Researcher: An isoleucine on a loop of our target, cytochrome c, sits among side chains from a loop and helices of a 91-residue minibinder.

The target sequence is: MRSITVRLAKTSHTLGGIMATLILSTAIMSPAVAADIPAIYNDSCAACHDSGALNAPKKGDKAAWSALKQKKGMPALVNAVKSGMIQMPAGGLCEQCQDDDYRQLIDYMSK

The starting binder is: SLEALKNKVLAAADEVEAVLKILRVKFKNAPPPADPEDPDILSYARIKQMIKLIKEFKDIINSPAISGSAKKLRNMYRVLKHMLSQVEAGL

Backbone model:
């Protein structure tokens, strides 16, 4: 009885460092966050649009918002929010809103 | 403090009202605008309406729903500073 042991020779050699500093800048892309329109409304618009303060069209006044949409159209309403007016600051206090956010905010207030 | 913030917002509303009262005198004899519905045009009628609205706005600032909210008070302050800039341009 003799067991034949085959020994695999381990060769550990430190391979000389390949100094290819390929800094793979993995751009850590932040996950896309859908716009939270009710939160934006409450943070930026509600102070005046909840009560109709300073003659702001009230959130939920379907007749007022329907008349504005019929008279101006949605693109012009979005541009009016962006440019502002005497009683409403440019962008309605929303510094990070884009055109589609303003469209959704107008639709939100129209309900 | 929340009371100090509310008083700052009320003071800004008083400033807007004061400028509007000066403009009311200036515009008393001005001809009516060509487009009275233009939201960016000041007229004697529009100035009188804005004085009424700013007085009502001070009551809203004092309401529990607003005076208890630092966020709403700060937002009303920003709106009032904007209005002040706009009405001062009419002087």
């Amino acid at each position: 009885m003799r067991s034949i042991t085959v020994r695999l020779a381990k060769t550990s050699h430190t391979l000389g460092g390949i100094m290819a500093t390929l800094i793979l800048s993995t751009a850590i892309m932040s996950p896309a966050v859908a716009a939270d329109i009710p939160a934006i409304y409450n943070d930026s618009c509600a102070a005046c649009h909840d009560s109709g303060a300073l003659n702001a069209p009230k959130k939920g006044d379907k007749a007022a918002w329907s008349a504005l949409k019929q008279k101006k159209g949605m693109p012009a309403l979005v541009n009016a929010v962006k440019s502002g007016m005497i009683q409403m600051p440019a962008g309605g206090l929303c510094e990070q809103c884009q055109d589609d956010d303003y469209r959704q905010l107008i639709d939100y207030m129209s309900k | 403090s929340l009371e100090a913030l509310k008083n700052k917002v009320l003071a800004a509303a008083d400033e807007v009202e004061a400028v509007l009262k000066i403009l009311r005198v200036k515009f008393k004899n001005a001809p009516p605008p060509a487009d009275p519905e233009d939201p960016d045009i000041l007229s004697y009628a529009r100035i009188k309406q804005m004085i009424k609205l700013i007085k009502e706005f001070k009551d809203i600032i004092n309401s529990p729903a607003i005076s208890g909210s630092a966020k709403k008070l700060r937002n009303m302050y920003r709106v009032l500073k904007h209005m002040l800039s706009q009405v001062e341009a009419g002087l």

What surrounds that isoleucine?

Modeller: Every structure and binding effect here is computed rather than measured. That residue, target I86, meets binder L42, M50 and Q86, while binder H82 hydrogen-bonds to its loop's backbone. Binder helix 2 also covers target A53 and L54, and helix 4 lies against target A47, P89 and L93.

Researcher: Call the best binder so far the parent. If the M50F+I66M mutant were made, would it lose grip on the target?

Modeller: No, its predicted grip tightens, and it becomes the parent. In helix 2, F50 keeps methionine's contact with target I86 and adds Q87, so the ring may cover that loop better. Position 66, in helix 3, has no steady contact before or after. Binder I60 also gains target S51, and binder K72 gains target A46 and A47. Neither edit can be credited alone.

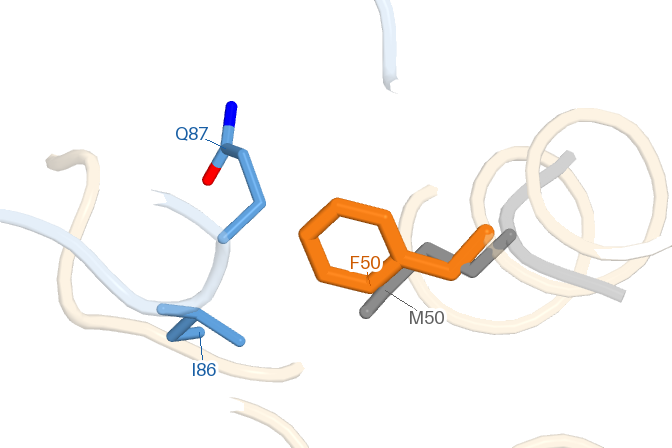
M50F beside target I86 and Q87, with the old side chain gray, the new one orange and target residues blue. These views use one predicted model apiece and draw its polar contacts as dashes; the text goes by what most predictions agree on, which may be fewer bonds.

Researcher: How should the D40H mutant rank against the parent?

Modeller: Above it in predicted binding, so the edit is carried forward. The binder's loop aspartate only grazes target G84, M85 and I86. Histidine rests against target S83 and G84 and hydrogen-bonds to the G84 backbone, while binder P39 gains a backbone-to-backbone hydrogen bond with target I86. Removing the negative charge may let the loops draw together.

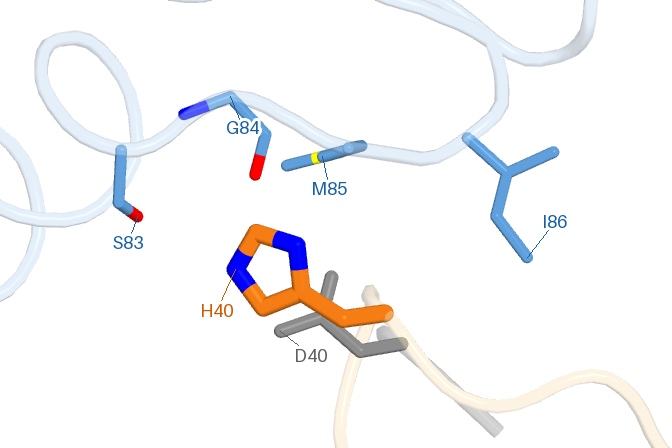
D40H with target S83, G84, M85 and I86.

Researcher: Does H40K+F57A leave binding intact?

Modeller: Yes, and predicted binding improves, making this the parent. K40 gives up target G84 but touches S83 and bonds to its backbone. In helix 2, the small A57 keeps target L54 and loses A53. Binder M66 now reaches target A47, while binder M76 moves from target A47 to C48. Removing the ring may let the helices settle differently, though either edit could be responsible.

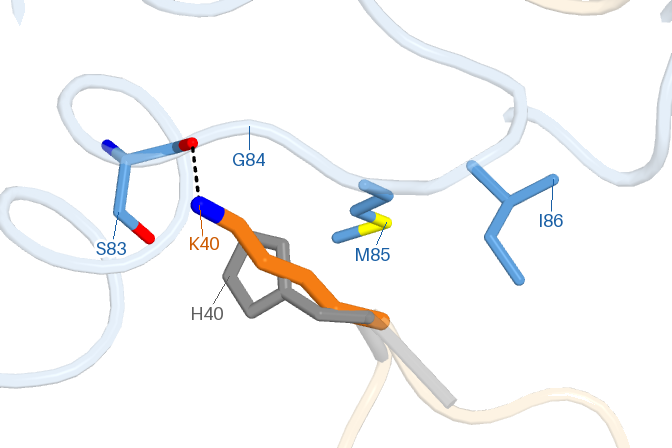
H40K beside the target loop from S83 to I86.

Researcher: Describe how the V79W mutant binds compared with the parent.

Modeller: It is predicted to bind more weakly, so the parent stands. V79, in helix 4, nestles among target C48, P89 and L93. Tryptophan trades L93 for target M88 and bonds to the backbone of target S44. Binder N75 shifts its hydrogen bonding away from target D43, and binder A57 and K72 lose target L54 and A46 respectively. The bulky ring probably disturbs the surrounding fit.

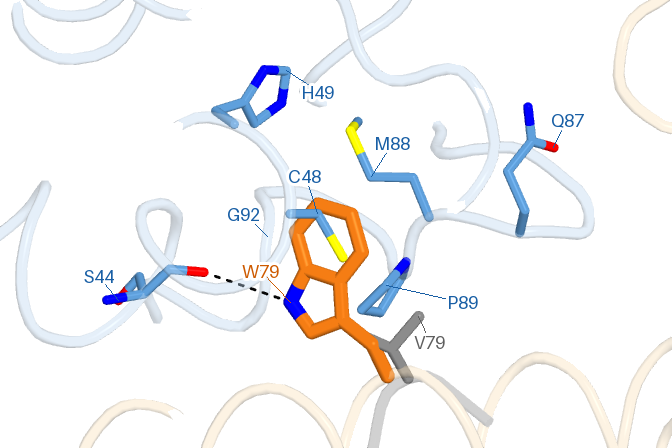
V79W among target S44, C48, M88 and P89.

Researcher: Would the I60M+N75H mutant lose grip?

Modeller: Yes, its modelled grip loosens, and both edits are dropped. M60 keeps target A53 but exchanges S51 for G52. Binder N75 bonds to the backbone of target D43 and touches L93, whereas histidine bonds to the backbone of target S44 and lies against S44 and A47. Binder M66 loses target A47, and binder V79 loses target L93. Either replacement may be displacing its neighbours.

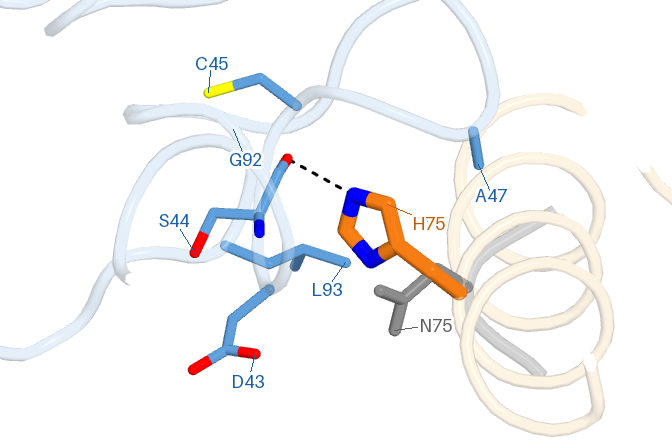
N75H with target D43, S44, A47 and L93.

Researcher: Where does E37Q+L53H rank against the parent?

Modeller: Level in predicted binding, and a tie leaves the parent in place. Q37 loses the binder loop's salt bridge to target K71, while H53 meets target L54 and N55 as leucine does. The salt bridge seems dispensable, unless the histidine offsets its loss.

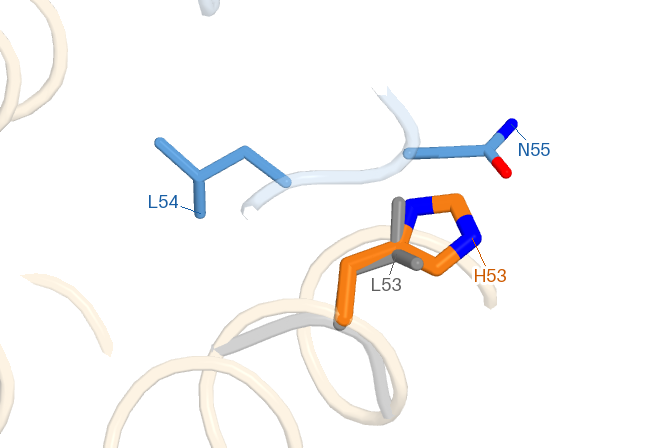
L53H beside target L54 and N55.

Researcher: Does L42F leave binding intact?

Modeller: Yes, predicted binding is essentially untouched, and L42 stays. Either loop side chain leans on target I86. Binder H82 gains a hydrogen bond to the backbone of target M88 without evident benefit. Leucine apparently offers enough hydrophobic surface already.

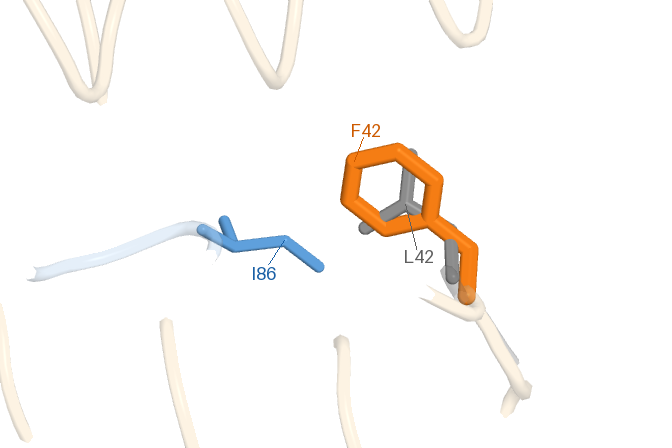
L42F beside target I86.

Researcher: How does the I41V+I54V mutant bind compared with the parent?

Modeller: About the same in the prediction, so neither edit is kept. Binder position 41 only brushes target I86, and binder position 54 only brushes target L54, before and after. Trimming a carbon from such marginal side chains plausibly matters little.

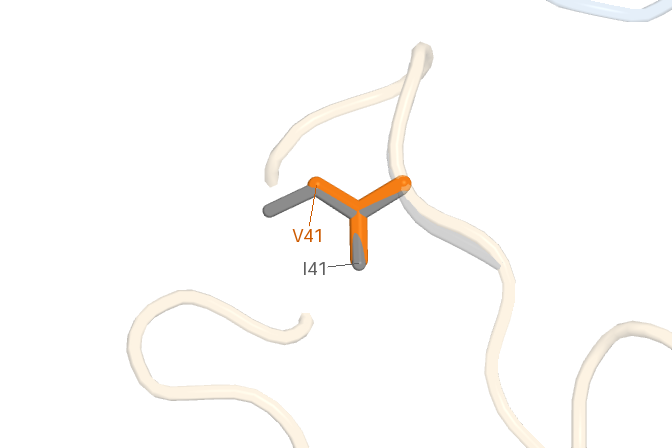
I41V, with no target residue close enough to be drawn.

Researcher: If the I60Y+K72W mutant were made, would it lose grip?

Modeller: Yes, its expected grip loosens greatly, and the parent stands. Binder I60 rests on target S51 and A53, but tyrosine finds no steady partner. Binder K72, in helix 4, lies along target A46 and A47 and forms a salt bridge with D50. Tryptophan retains only A47, adding a bond to its backbone. Binder A57 and M83 also lose target L54, and binder M66 loses target A47. Added bulk and lost charge pairing may both contribute.

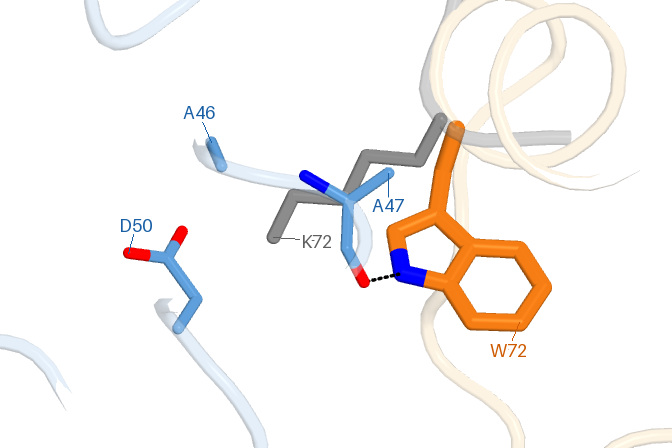
K72W with target A46, A47 and D50.

Researcher: How should R78Y be ranked?

Modeller: Level with the parent in modelled binding, so R78 remains. This helix 4 arginine lies against target L93, which tyrosine merely skims. That contact appears to contribute little.

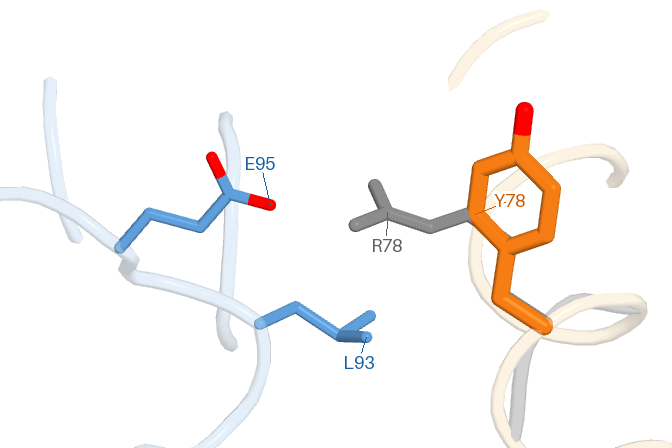
R78Y near target L93 and E95.

Researcher: Does L53N+H82W leave binding intact?

Modeller: Yes, computed binding hardly changes, and the parent is retained. N53 keeps target L54, loses N55 and hydrogen-bonds to Q87. Like histidine, W82 has a ring NH to donate. It preserves the bonds to the target backbone at M85 and I86, adds one at M88, and extends its packing to A90. However, binder P39 loses its bond to target I86, and binder K40 stops resting against target S83, so gains and losses may cancel.

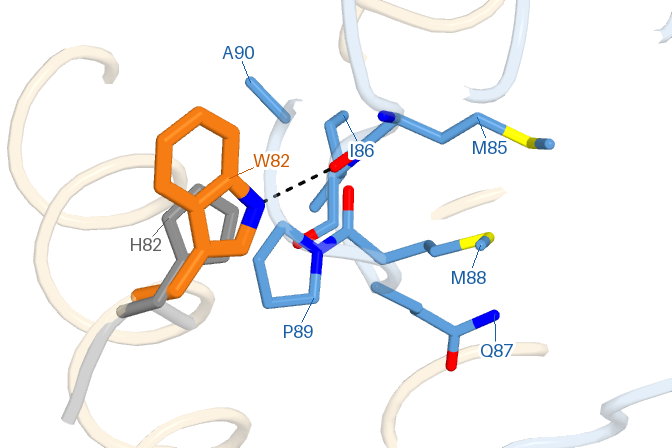
H82W along the target loop from M85 to A90.

Researcher: Describe how K40D+V79F binds relative to the parent.

Modeller: Far more weakly, by prediction, so it is set aside. D40 loses lysine's hold on target S83 and has no steady contact. Binder P39 comes away from target M85 and I86, and binder F50 from target Q87. F79 keeps valine's partners, target C48, P89 and L93. Aspartate may be unwelcome near the loop's backbone carbonyls, consistent with D40H, but bulk at 79 could also cost something, as V79W suggests.

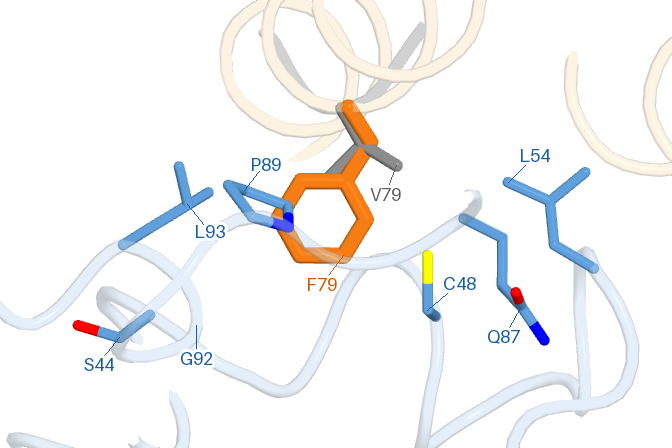
V79F among target C48, P89 and L93.

Researcher: Would the K40L mutant lose grip?

Modeller: No, its predicted grip stays about the same, and K40 is kept. Leucine gives up the bond and contact with target S83 and settles against M85. Position 40 therefore seems not to need a positive charge, and hydrophobic contact may substitute for the hydrogen bond.

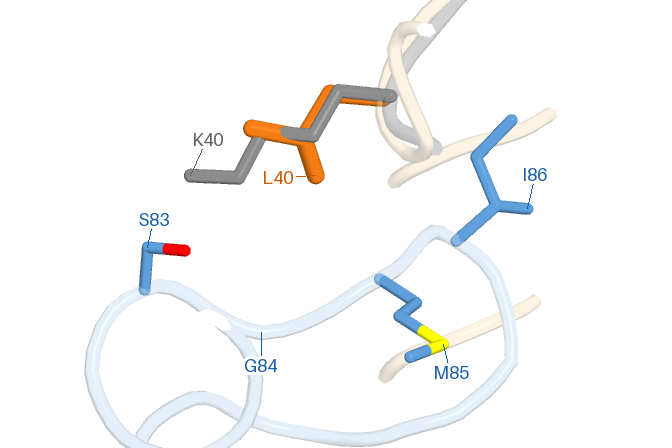
K40L with target S83, G84, M85 and I86.

Researcher: Where should K40Q+Q86M rank?

Modeller: Level in predicted binding, leaving the parent unchanged. Q40 hydrogen-bonds to the target backbone at S83 and G84. In helix 4, binder M86 touches target I86 just as glutamine does, so a greasier side chain there shows no advantage in this pairing.

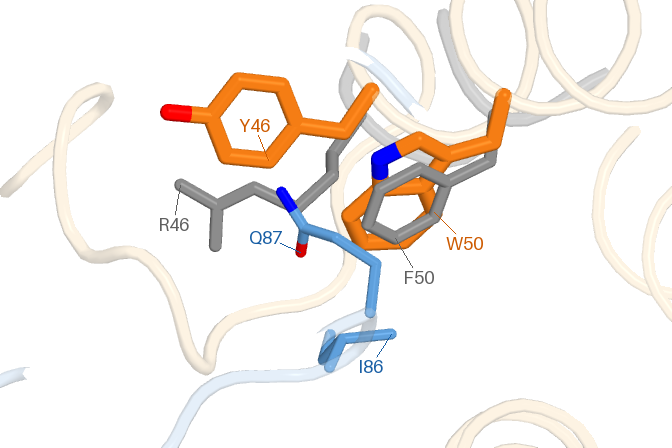
F50W and R46Y beside target I86 and Q87.

Researcher: And R46Y+F50W, does that leave binding intact?

Modeller: No, it impairs predicted binding, and neither edit is kept. In helix 2, R46 grazes target I86, while tyrosine has no steady contact. W50 keeps target I86 but loses Q87, the contact that F50 adds over methionine. The larger ring may fit this loop less well, though R46Y could share the blame.

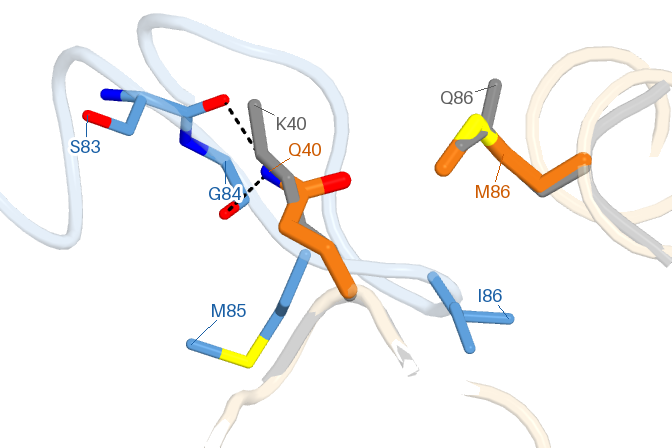
K40Q and Q86M beside the target loop from S83 to I86.

Researcher: How does N75S bind compared with the parent?

Modeller: Much as the parent does in the model, so N75 stays. Serine keeps the bond to the backbone of target D43 but loses L93, while binder R78 gains a salt bridge with target E95. A small polar side chain seems sufficient here.

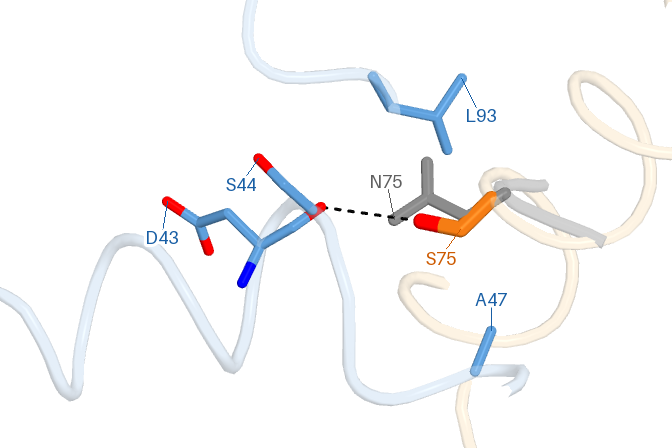
N75S with target D43, S44, A47 and L93.

Researcher: Would the M66W+H82I mutant lose grip?

Modeller: Yes, its predicted grip loosens, and the parent stands. W66 keeps methionine's contact with target A47 and adds a bond to its backbone. The I82 side chain cannot hydrogen-bond, so it loses the bonds to target M85 and I86, along with the M88 contact, keeping only P89. Binder K40, I60 and V79 lose packing against target S83, S51 and C48 respectively. The missing bonds are a plausible cause, but H82I is not isolated.

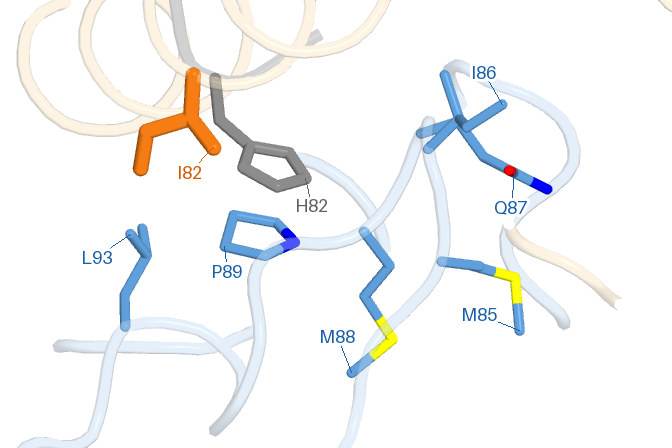
H82I with target M85, I86, M88 and P89.

Researcher: Which design ranks best overall?

Modeller: The one carrying D40K+M50F+F57A+I66M. Its predicted binding is far better than the start's, and its interface is modelled with confidence.

Its sequence is: SLEALKNKVLAAADEVEAVLKILRVKFKNAPPPADPEDPKILSYARIKQFIKLIKEAKDIINSPAMSGSAKKLRNMYRVLKHMLSQVEAGL

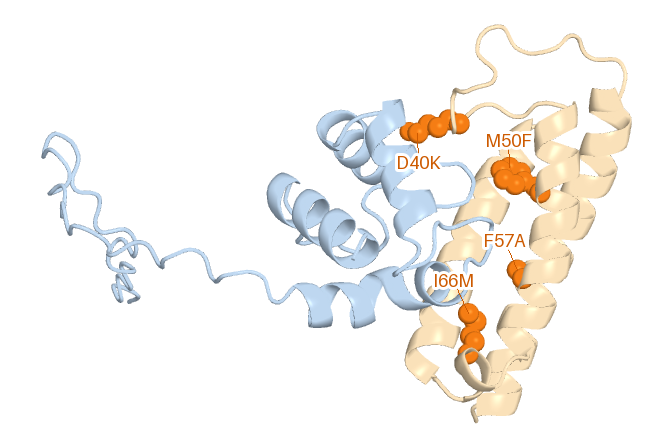
The whole final complex, with the target pale blue, the binder pale orange and side chains that differ from the start as orange spheres.

Researcher: What does this target want from a binder?

Modeller: Around target I86, the predictions favor hydrophobic cover together with hydrogen bonds to the loop backbone. On the binder, that means phenylalanine at 50, leucine or phenylalanine at 42, and a ring donor such as histidine or tryptophan at 82. Position 40 accepts histidine, lysine, leucine or glutamine, while aspartate is disfavored.

Across target D43 to L54, they favor modest size on the binder: alanine at 57, isoleucine at 60, asparagine or serine at 75 and valine at 79, with M66 against target A47 and K72 paired with target D50. They disfavor tryptophan at 79 and, on evidence from paired edits only, large aromatics at 60 and 72, tryptophan at 50 and loss of hydrogen bonding at 82.